User: The target is a predicted acetyltransferase, possibly one domain of it, and the binder is a nanobody. How does the starting design sit?

Target: MKFIEPSIEYKEQIRAYRQELLDCGSSMDGTGPLRRIEDPKEWIEYCANGKNEETVPEGMVPATQYIFVRESDNKIVGMFQIRHYFNDFLEKYAGHIGYSVAPSERRKGYATQMLQIGLTKCKEMGIHKVLIACIDTNEASRRTILKNGGVYESTVQEPHKGANLQRYWIELPEK

Starting nanobody: EVQLVESGGGVVQPGGSLRLSCVASRISLSRSAVAWYRQTPGNQRDWLATITSDGRTYYADSVKGRFTVSRDNAKNTVYLQMNSLRPEDTALYYCRDKGYGYWGQGTLVTVSS

Co-folded model of the target and the binder:
């Protein structure tokens, strides 16, 4: 498995991942604006610009985008995003981490693997206390968080759709 | 009603140092990342440094090793220590709260012999 930033060599896999999420009516967590940006090249460029304070769009904070690639068939099975710090919305609701797994690849342990690897990336960035949220009815996401050491903090109502989000903190051990 | 007030600007010779302060009222900086920017006439504001609420720091390449951002949450204040100042550092310096996006009004730094 590769846990890497998106690049143009994966443009067709990115297009396929986007289309599968849309066809299944899935949420697109951890993909940034993938729903709105149809062209993989444009989306890759958006992600690259989003990593740095100088190039991140106004009103947003820097974030690093990853794709989770299965090497046997070169398929993107999931996507993962780490926000480097918080604006008000991230602090109250979305937290450091968003992620998704392709609907056809769910229930194969990829979400747990991605979160384990993603937490090592957080530690490398100096993020030792990671905030992650899930919708209260999303049992699979909650189990993934708990398996990776999530400690419940609070439930808040997301302002756009009114969904109840459960907020968890994951403390990363110092070595 | 929310205000960020920068201070500590002034005139200094090349190679000198200044310490800028950004003091907030009616908003707590302890929960926010705070960033410093500078602007010369006719140009966009350039990002210089960010300090996160948990104390991590980031710097633009142009100021790495010369500038240091820090915070004092008890005083609701963020600082920018500027060392080894150069004439090209002459600018209006702003702080910005990254939580809600509030800007200060700026403090002028002039580096000239």
């Amino acid at each position: 498995m590769k846990f890497i930033e998106p690049s143009i060599e994966y443009k067709e896999q990115i297009r396929a991942y986007r289309q599968e999420l849309l066809d299944c009516g899935s949420s697109m967590d951890g993909t940034g604006p993938l729903r709105r940006i149809e062209d993989p090249k444009e989306w890759i460029e958006y992600c690259a610009n989003g990593k740095n304070e100088e190039t991140v769009p106004e009103g947003m904070v820097p974030a690093t985008q990853y794709i989770f690639v299965r090497e046997s068939d070169n398929k993107i099975v999931g996507m993962f995003q780490i926000r480097h710090y918080f604006n008000d919305f991230l602090e109250k609701y979305a937290g450091h981490i968003g992620y998704s797994v392709a609907p056809s690849e769910r229930r194969k342990g990829y979400a747990t693997q991605m979160l384990q690897i993603g937490l090592t990336k957080c530690k490398e960035m100096g993020i030792h206390k990671v905030l992650i949220a899930c919708i209260d009815t999303n049992e699979a996401s909650r189990r993934t968080i708990l398996k990776n050491g999530g400690v419940y903090e609070s439930t808040v109502q997301e302002p756009h759709k009114g969904a109840n989000l459960q907020r968890y903190w994951i403390e990363l051990p110092e070595k | 009603e929310v205000q960020l007030v920068e201070s500590g600007g002034g005139v200094v010779q090349p190679g000198g140092s200044l310490r800028l302060s950004c003091v907030a009222s009616r908003i707590s900086l302890s929960r926010s990342a705070v960033a410093w920017y500078r602007q010369t006439p006719g140009n966009q504001r350039d990002w210089l440094a960010t300090i996160t609420s948990d104390g991590r720091t980031y710097y633009a390449d142009s100021v790495k090793g010369r500038f240091t951002v820090s915070r004092d949450n008890a005083k609701n204040t963020v600082y920018l220590q500027m060392n080894s100042l150069r004439p090209e550092d002459t600018a209006l310096y702003y702080c910005r709260d990254k939580g809600y996006g509030y800007w200060g009004q700026g403090t002028l730094v002039t580096v000239s012999s």

Expert: Numbering runs sequentially along each chain. All structures and binding effects here are computed, not measured.

The binder's Ala33 (CDR1), Thr50 and Thr52 (CDR2) and Lys98 (CDR3) gather around Tyr85 in a target loop. Binder Arg56 hydrogen-bonds to the target's His84 backbone and rests against its Gly126, while framework Trp47 lies on target Glu53 and Glu54. In CDR3, Arg96 and Lys98 form salt bridges with target Glu58 and Glu53, respectively, and Gly99 and Tyr100 hydrogen-bond to target Asp88.

User: What does Ala33His/Tyr100Leu do to the binder's affinity?

Expert: It sharply lowers predicted affinity, and no reliable pose emerges. Histidine may crowd target Tyr85 where alanine fitted, and leucine cannot make tyrosine's hydrogen bond to target Asp88. Either mutation could be responsible.

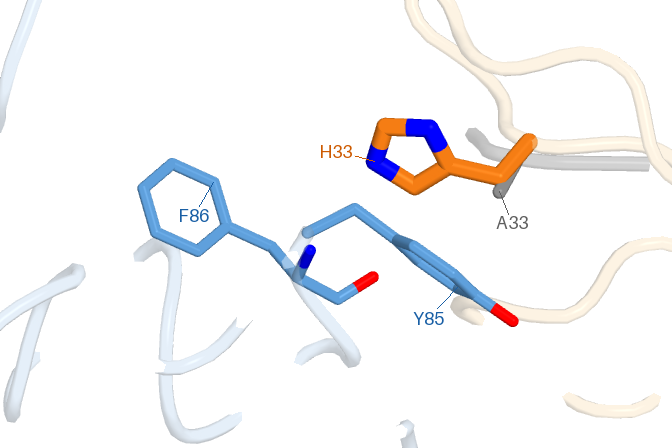
Ala33His near target Tyr85 and Phe86, with the old side chain gray, the new one orange and target residues blue. These views use one predicted model apiece and draw its polar contacts as dashes; a bond that most other predictions lack is treated as absent in the text.

User: Could you check whether Tyr58Phe gives the target a stronger partner than the incumbent, our best design so far?

Expert: No, an equivalent one is predicted, so the starting design stays. Binder Tyr58, in CDR2, only grazes target His84 and Met125, and phenylalanine makes no lasting contact. The hydroxyl seems to contribute little.

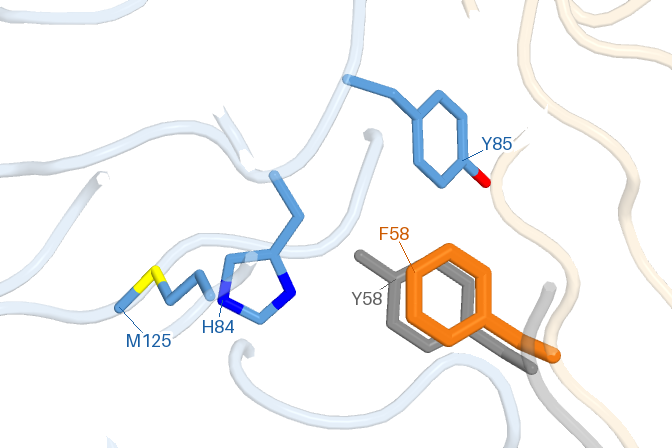
Tyr58Phe beside target His84, Tyr85 and Met125.

User: How does Thr52Trp change affinity?

Expert: It probably lowers it greatly, as the model finds no convincing pose. Threonine sits against target Tyr85, and tryptophan's double ring may not fit that space.

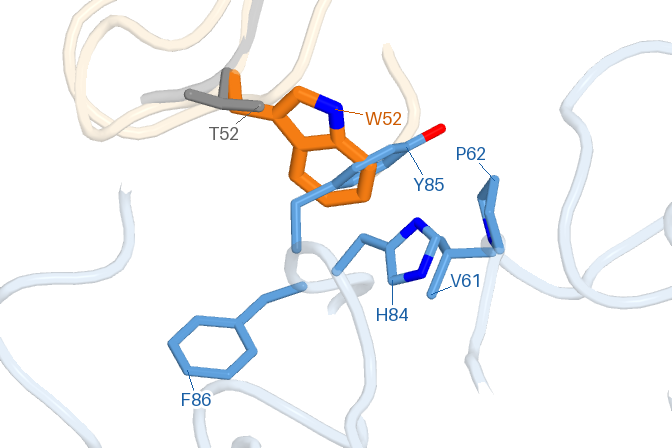
Thr52Trp laid onto the earlier pose, near target His84, Tyr85 and Phe86.

User: What does Lys98Tyr do to affinity?

Expert: It lowers predicted affinity steeply, leaving the pose uncertain. Lysine both pairs with target Glu53 and lies along target Tyr85. A neutral, rigid ring gives up the charge and may fit less well.

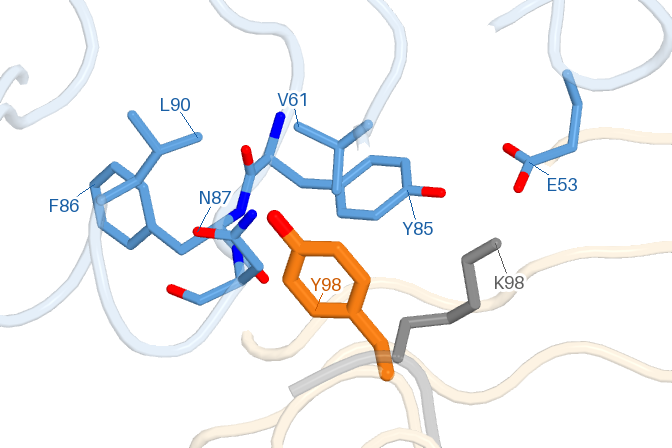
Lys98Tyr placed on the earlier pose, near target Glu53 and Tyr85.

User: Does Tyr100Arg give the target a stronger partner?

Expert: Yes, a much stronger one is predicted, and it becomes the incumbent. Arginine still lies against target Asp88 but replaces tyrosine's hydrogen bond with a salt bridge. That pairing apparently outweighs the nearby positive charge of target Lys92.

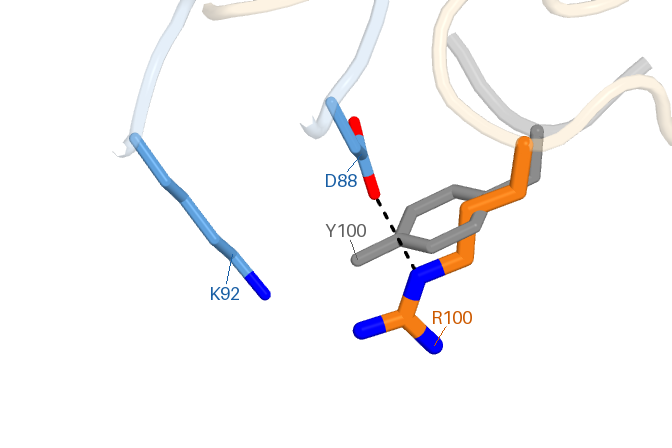
Tyr100Arg with target Asp88 and Lys92.

User: How does Ala33Tyr/Asp54Leu change affinity?

Expert: It probably lowers it greatly, with no dependable pose. Binder Asp54, in CDR2, only brushes target Gly126, whereas Ala33 sits against target Tyr85. Crowding at 33 is plausible, but the mutations are not separated.

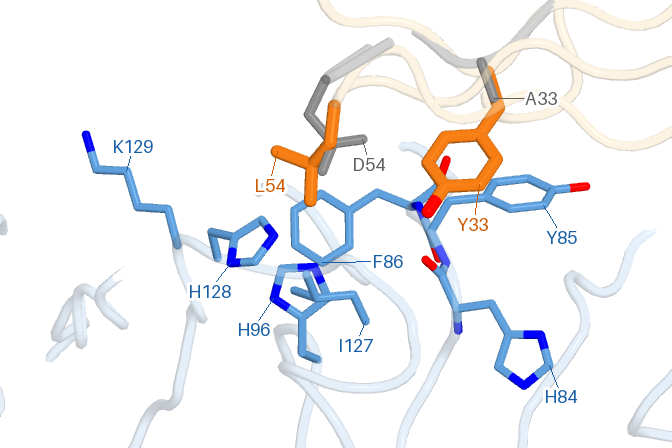
Ala33Tyr/Asp54Leu overlaid on the earlier pose, near target Tyr85 and Ile127.

User: What does Gly101Asp do to affinity?

Expert: It lowers predicted affinity. This CDR3 glycine has no steady contact, while aspartate puts a negative charge near target Glu58, suggesting repulsion. Binder Arg100 is no longer close to target Lys92, but that evidently does not compensate.

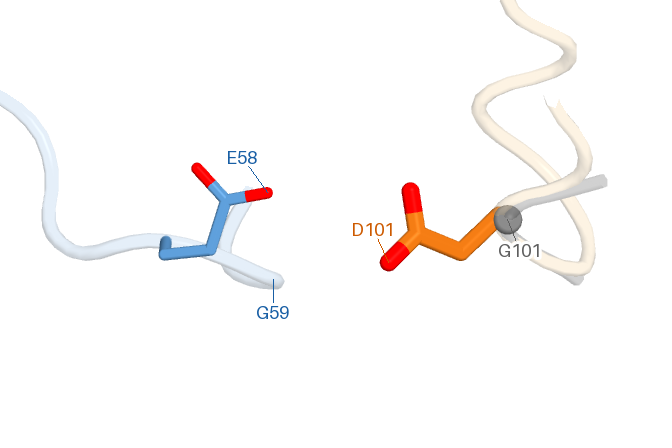
Gly101Asp near target Glu58 and Gly59.

User: Does Arg56Thr make a stronger partner than the incumbent?

Expert: No, a far weaker one is predicted. Threonine seems too short to reach the target's His84 backbone or Gly126, and both contacts vanish. Binder Tyr58 settles against target Tyr85 without making up the loss.

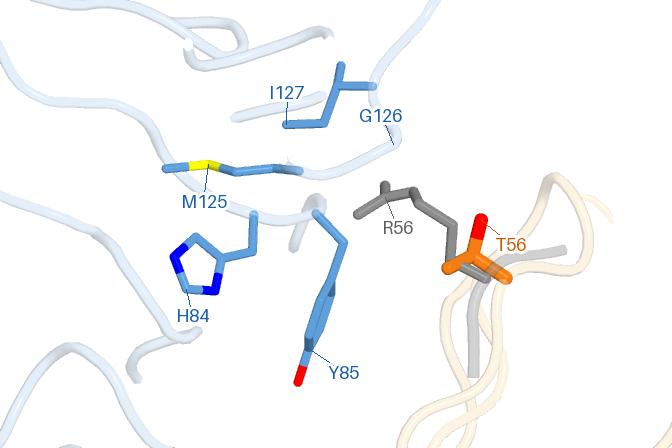
Arg56Thr near target His84, Tyr85 and Gly126.

User: How does Asp54Thr/Lys98Phe change affinity?

Expert: It probably lowers it greatly, and the model cannot place the binder confidently. Asp54 has little contact to lose, while phenylalanine removes the charge facing target Glu53 and puts a ring beside target Tyr85. That echoes Lys98Tyr, though Asp54Thr may contribute.

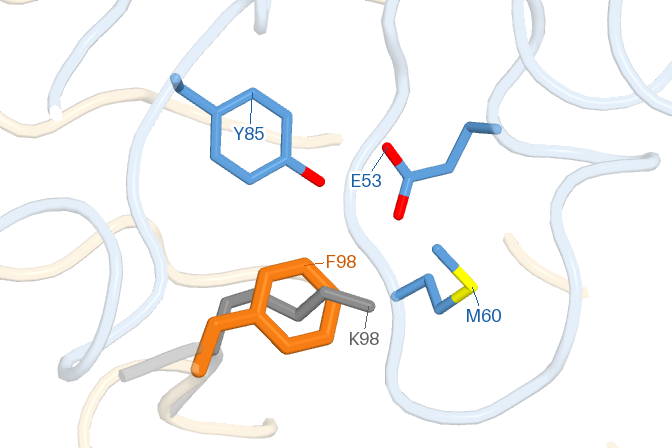
Lys98Phe laid onto the earlier pose, near target Glu53, Met60 and Tyr85.

User: What does Arg56Asn do to affinity?

Expert: It lowers predicted affinity sharply. Asparagine still touches target Gly126 and hydrogen-bonds to its backbone, but the bond to target His84 is gone. As with threonine, a shorter, neutral side chain seems unable to replace arginine's reach and charge.

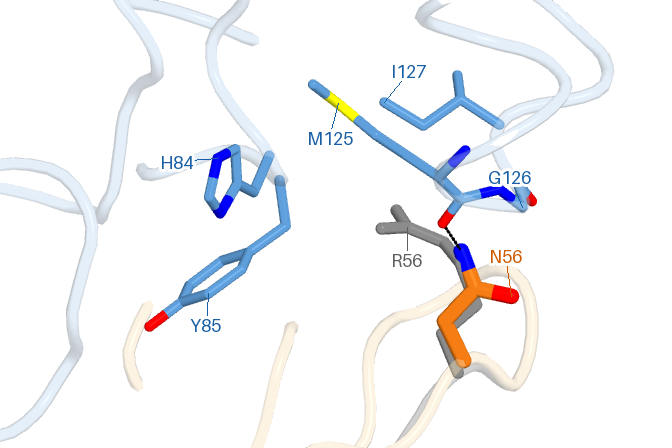
Arg56Asn with target His84 and Gly126.

User: Does Thr52Ala/Arg56Gly give the target a stronger partner?

Expert: No, a much weaker one is expected, with no trustworthy pose. Alanine offers target Tyr85 less surface, and glycine has no side chain to reach target His84. Losing Arg56 could suffice, so this says little about Ala52.

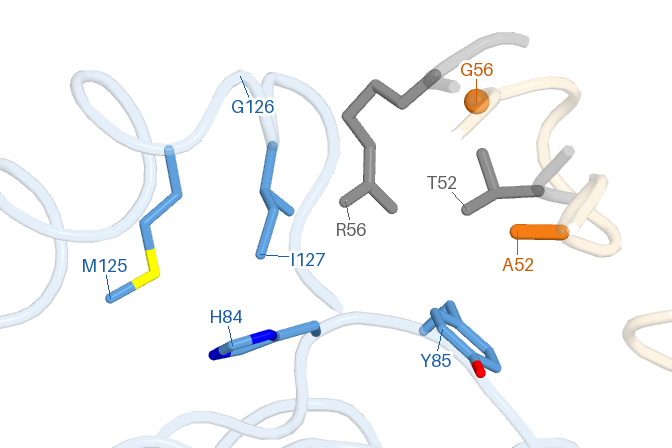
Thr52Ala/Arg56Gly near target His84, Tyr85 and Gly126.

User: How does Tyr58Thr/Gly99Leu change affinity?

Expert: It probably raises it, and this variant becomes the incumbent, keeping Arg100. Leu99 retains glycine's backbone hydrogen bond to target Asp88 and adds packing against target Phe86, Asn87 and Glu91. Position 58 stays marginal, now skimming target Glu53 instead of His84 and Tyr85.

Binder Lys98 loses its salt bridge to target Glu53, and Arg100 loses its packing and bridge with target Asp88. The new packing may outweigh those losses, but this pair alone cannot assign credit.

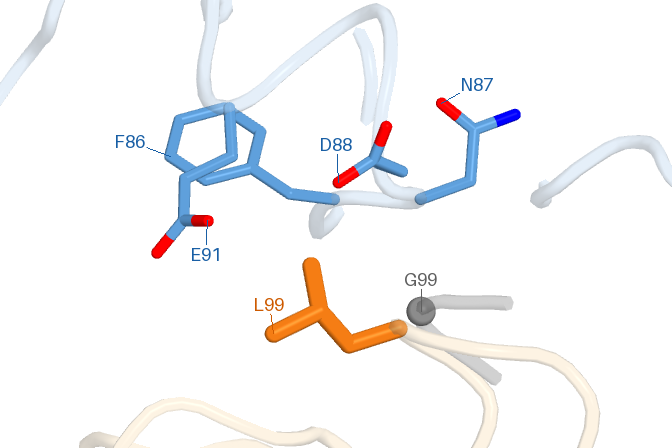
Gly99Leu with target Phe86, Asn87, Asp88 and Glu91.

User: What does Leu99Ser do to affinity?

Expert: It lowers predicted affinity. Serine keeps the backbone bond to target Asp88 but loses leucine's packing, and binder Arg56 loses a contact with target Ile127. The Lys98 and Arg100 salt bridges both return, which suggests that leucine's packing is worth more than they are.

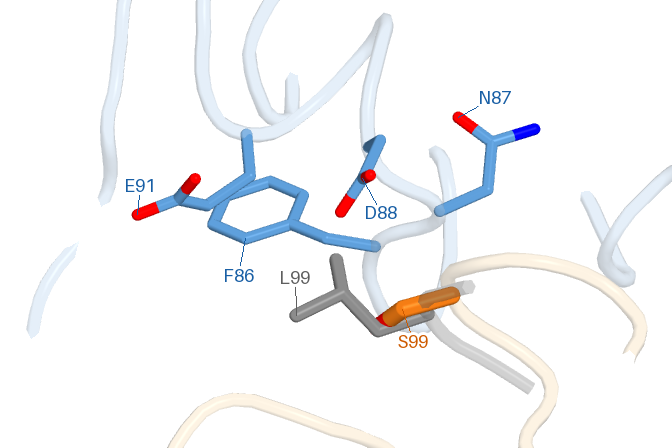
Leu99Ser near target Phe86, Asn87, Asp88 and Glu91.

User: Does Lys98Met/Leu99Ile make a stronger partner than the incumbent?

Expert: No, a far weaker one is predicted, without a settled pose. Methionine removes a positive charge beside target Tyr85, and isoleucine reshapes the side chain resting on target Phe86, Asn87 and Glu91. Either change could matter.

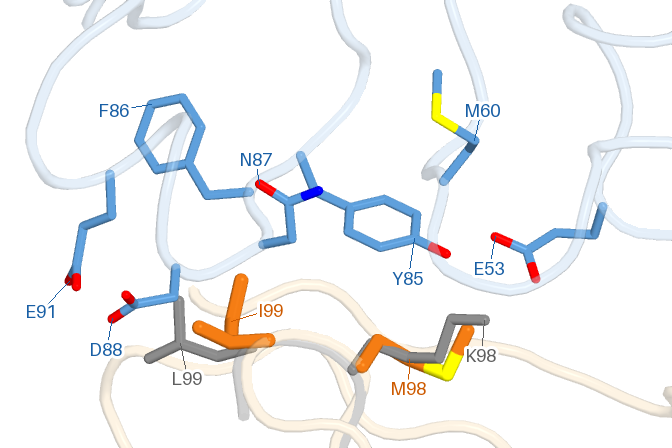
Lys98Met/Leu99Ile placed on the earlier pose, near target Tyr85, Phe86 and Glu91.

User: How does Thr50Asp/Asp54Gly change affinity?

Expert: It probably lowers it greatly, with no credible pose. In the incumbent, Thr50 touches target Tyr85 and hydrogen-bonds to target Glu53, which would likely repel an aspartate. Glycine at the peripheral position 54 may also play a part.

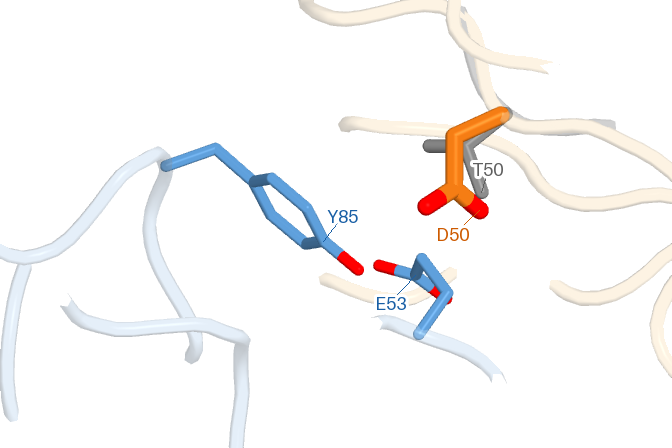
Thr50Asp overlaid on the earlier pose, near target Glu53 and Tyr85.

User: What does Leu99Ile alone do to affinity?

Expert: It lowers predicted affinity steeply. Isoleucine keeps the backbone bond and touches target Phe86, Glu91 and now Asp88, but not Asn87, while binder Lys98 regains its salt bridge. These contacts don't explain so large a drop. Branching next to the backbone may strain the loop.

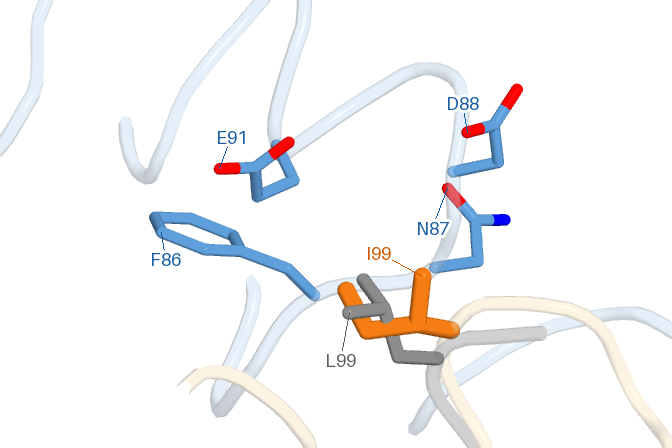
Leu99Ile with target Phe86, Asn87, Asp88 and Glu91.

User: Does Ala33Tyr/Thr52Leu give the target a stronger partner?

Expert: No, a much weaker one is predicted, and its placement is unresolved. Both mutations enlarge small residues that touch target Tyr85, so crowding is a reasonable inference, though neither is isolated.

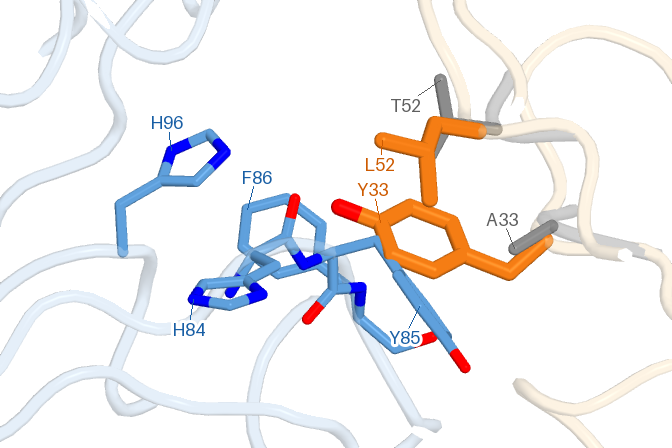
Ala33Tyr/Thr52Leu laid onto the earlier pose, near target His84, Tyr85 and Phe86.

User: How does Leu99Gly change affinity?

Expert: It probably lowers it. The backbone bond survives and binder Arg100 regains its packing and salt bridge with target Asp88, but leucine's contacts disappear, as does Arg56's with target Ile127. Since Thr58 remains, this reversal supports crediting Leu99 for the earlier gain.

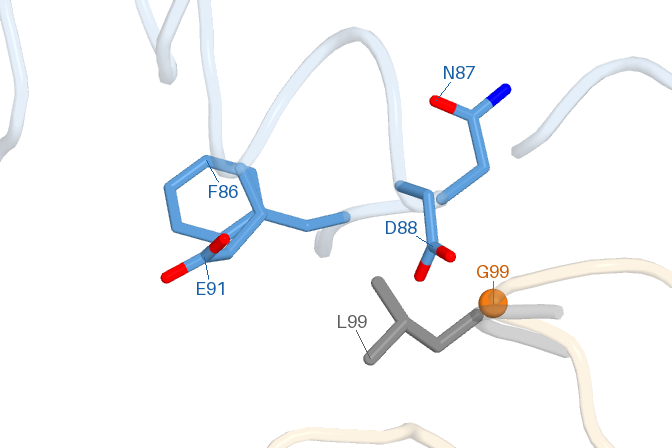
Leu99Gly near target Phe86, Asn87, Asp88 and Glu91.

User: Which design comes out best overall?

Expert: The one carrying Tyr58Thr/Gly99Leu/Tyr100Arg. It is predicted to bind far better than the start, with a confidently modelled interface that also includes a salt bridge from binder Arg31 to target Glu91.

Final nanobody: EVQLVESGGGVVQPGGSLRLSCVASRISLSRSAVAWYRQTPGNQRDWLATITSDGRTTYADSVKGRFTVSRDNAKNTVYLQMNSLRPEDTALYYCRDKLRGYWGQGTLVTVSS

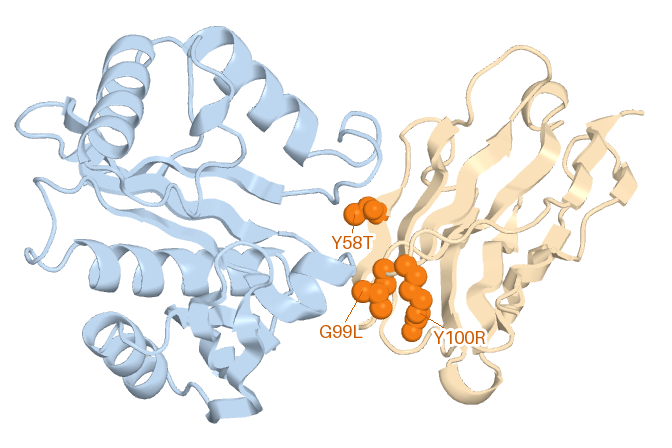
The final complex, with the target pale blue, the binder pale orange and side chains that differ from the start as orange spheres.

User: What does this target want from a binder?

Expert: The predictions favor compact residues around target Tyr85: alanine at binder position 33 and threonine at 50 and 52. They favor a long arginine at 56, reaching the target's His84 backbone, and leucine at 99, covering target Phe86, Asn87 and Glu91 while its backbone bonds to Asp88.

Positive side chains appear to suit this acidic surface. Arginine is preferred to tyrosine at 100 and lysine to tyrosine at 98, although neither keeps its salt bridge in the final model. Binder Trp47, Arg31 and Arg96 also make contacts but are untested, while position 58 seems tolerant.

The predictions argue against bulk around target Tyr85, shorter residues at 56, and tiny residues or isoleucine at 99. They also disfavor negative charge near the target's glutamates, at 101 and, less certainly, at 50.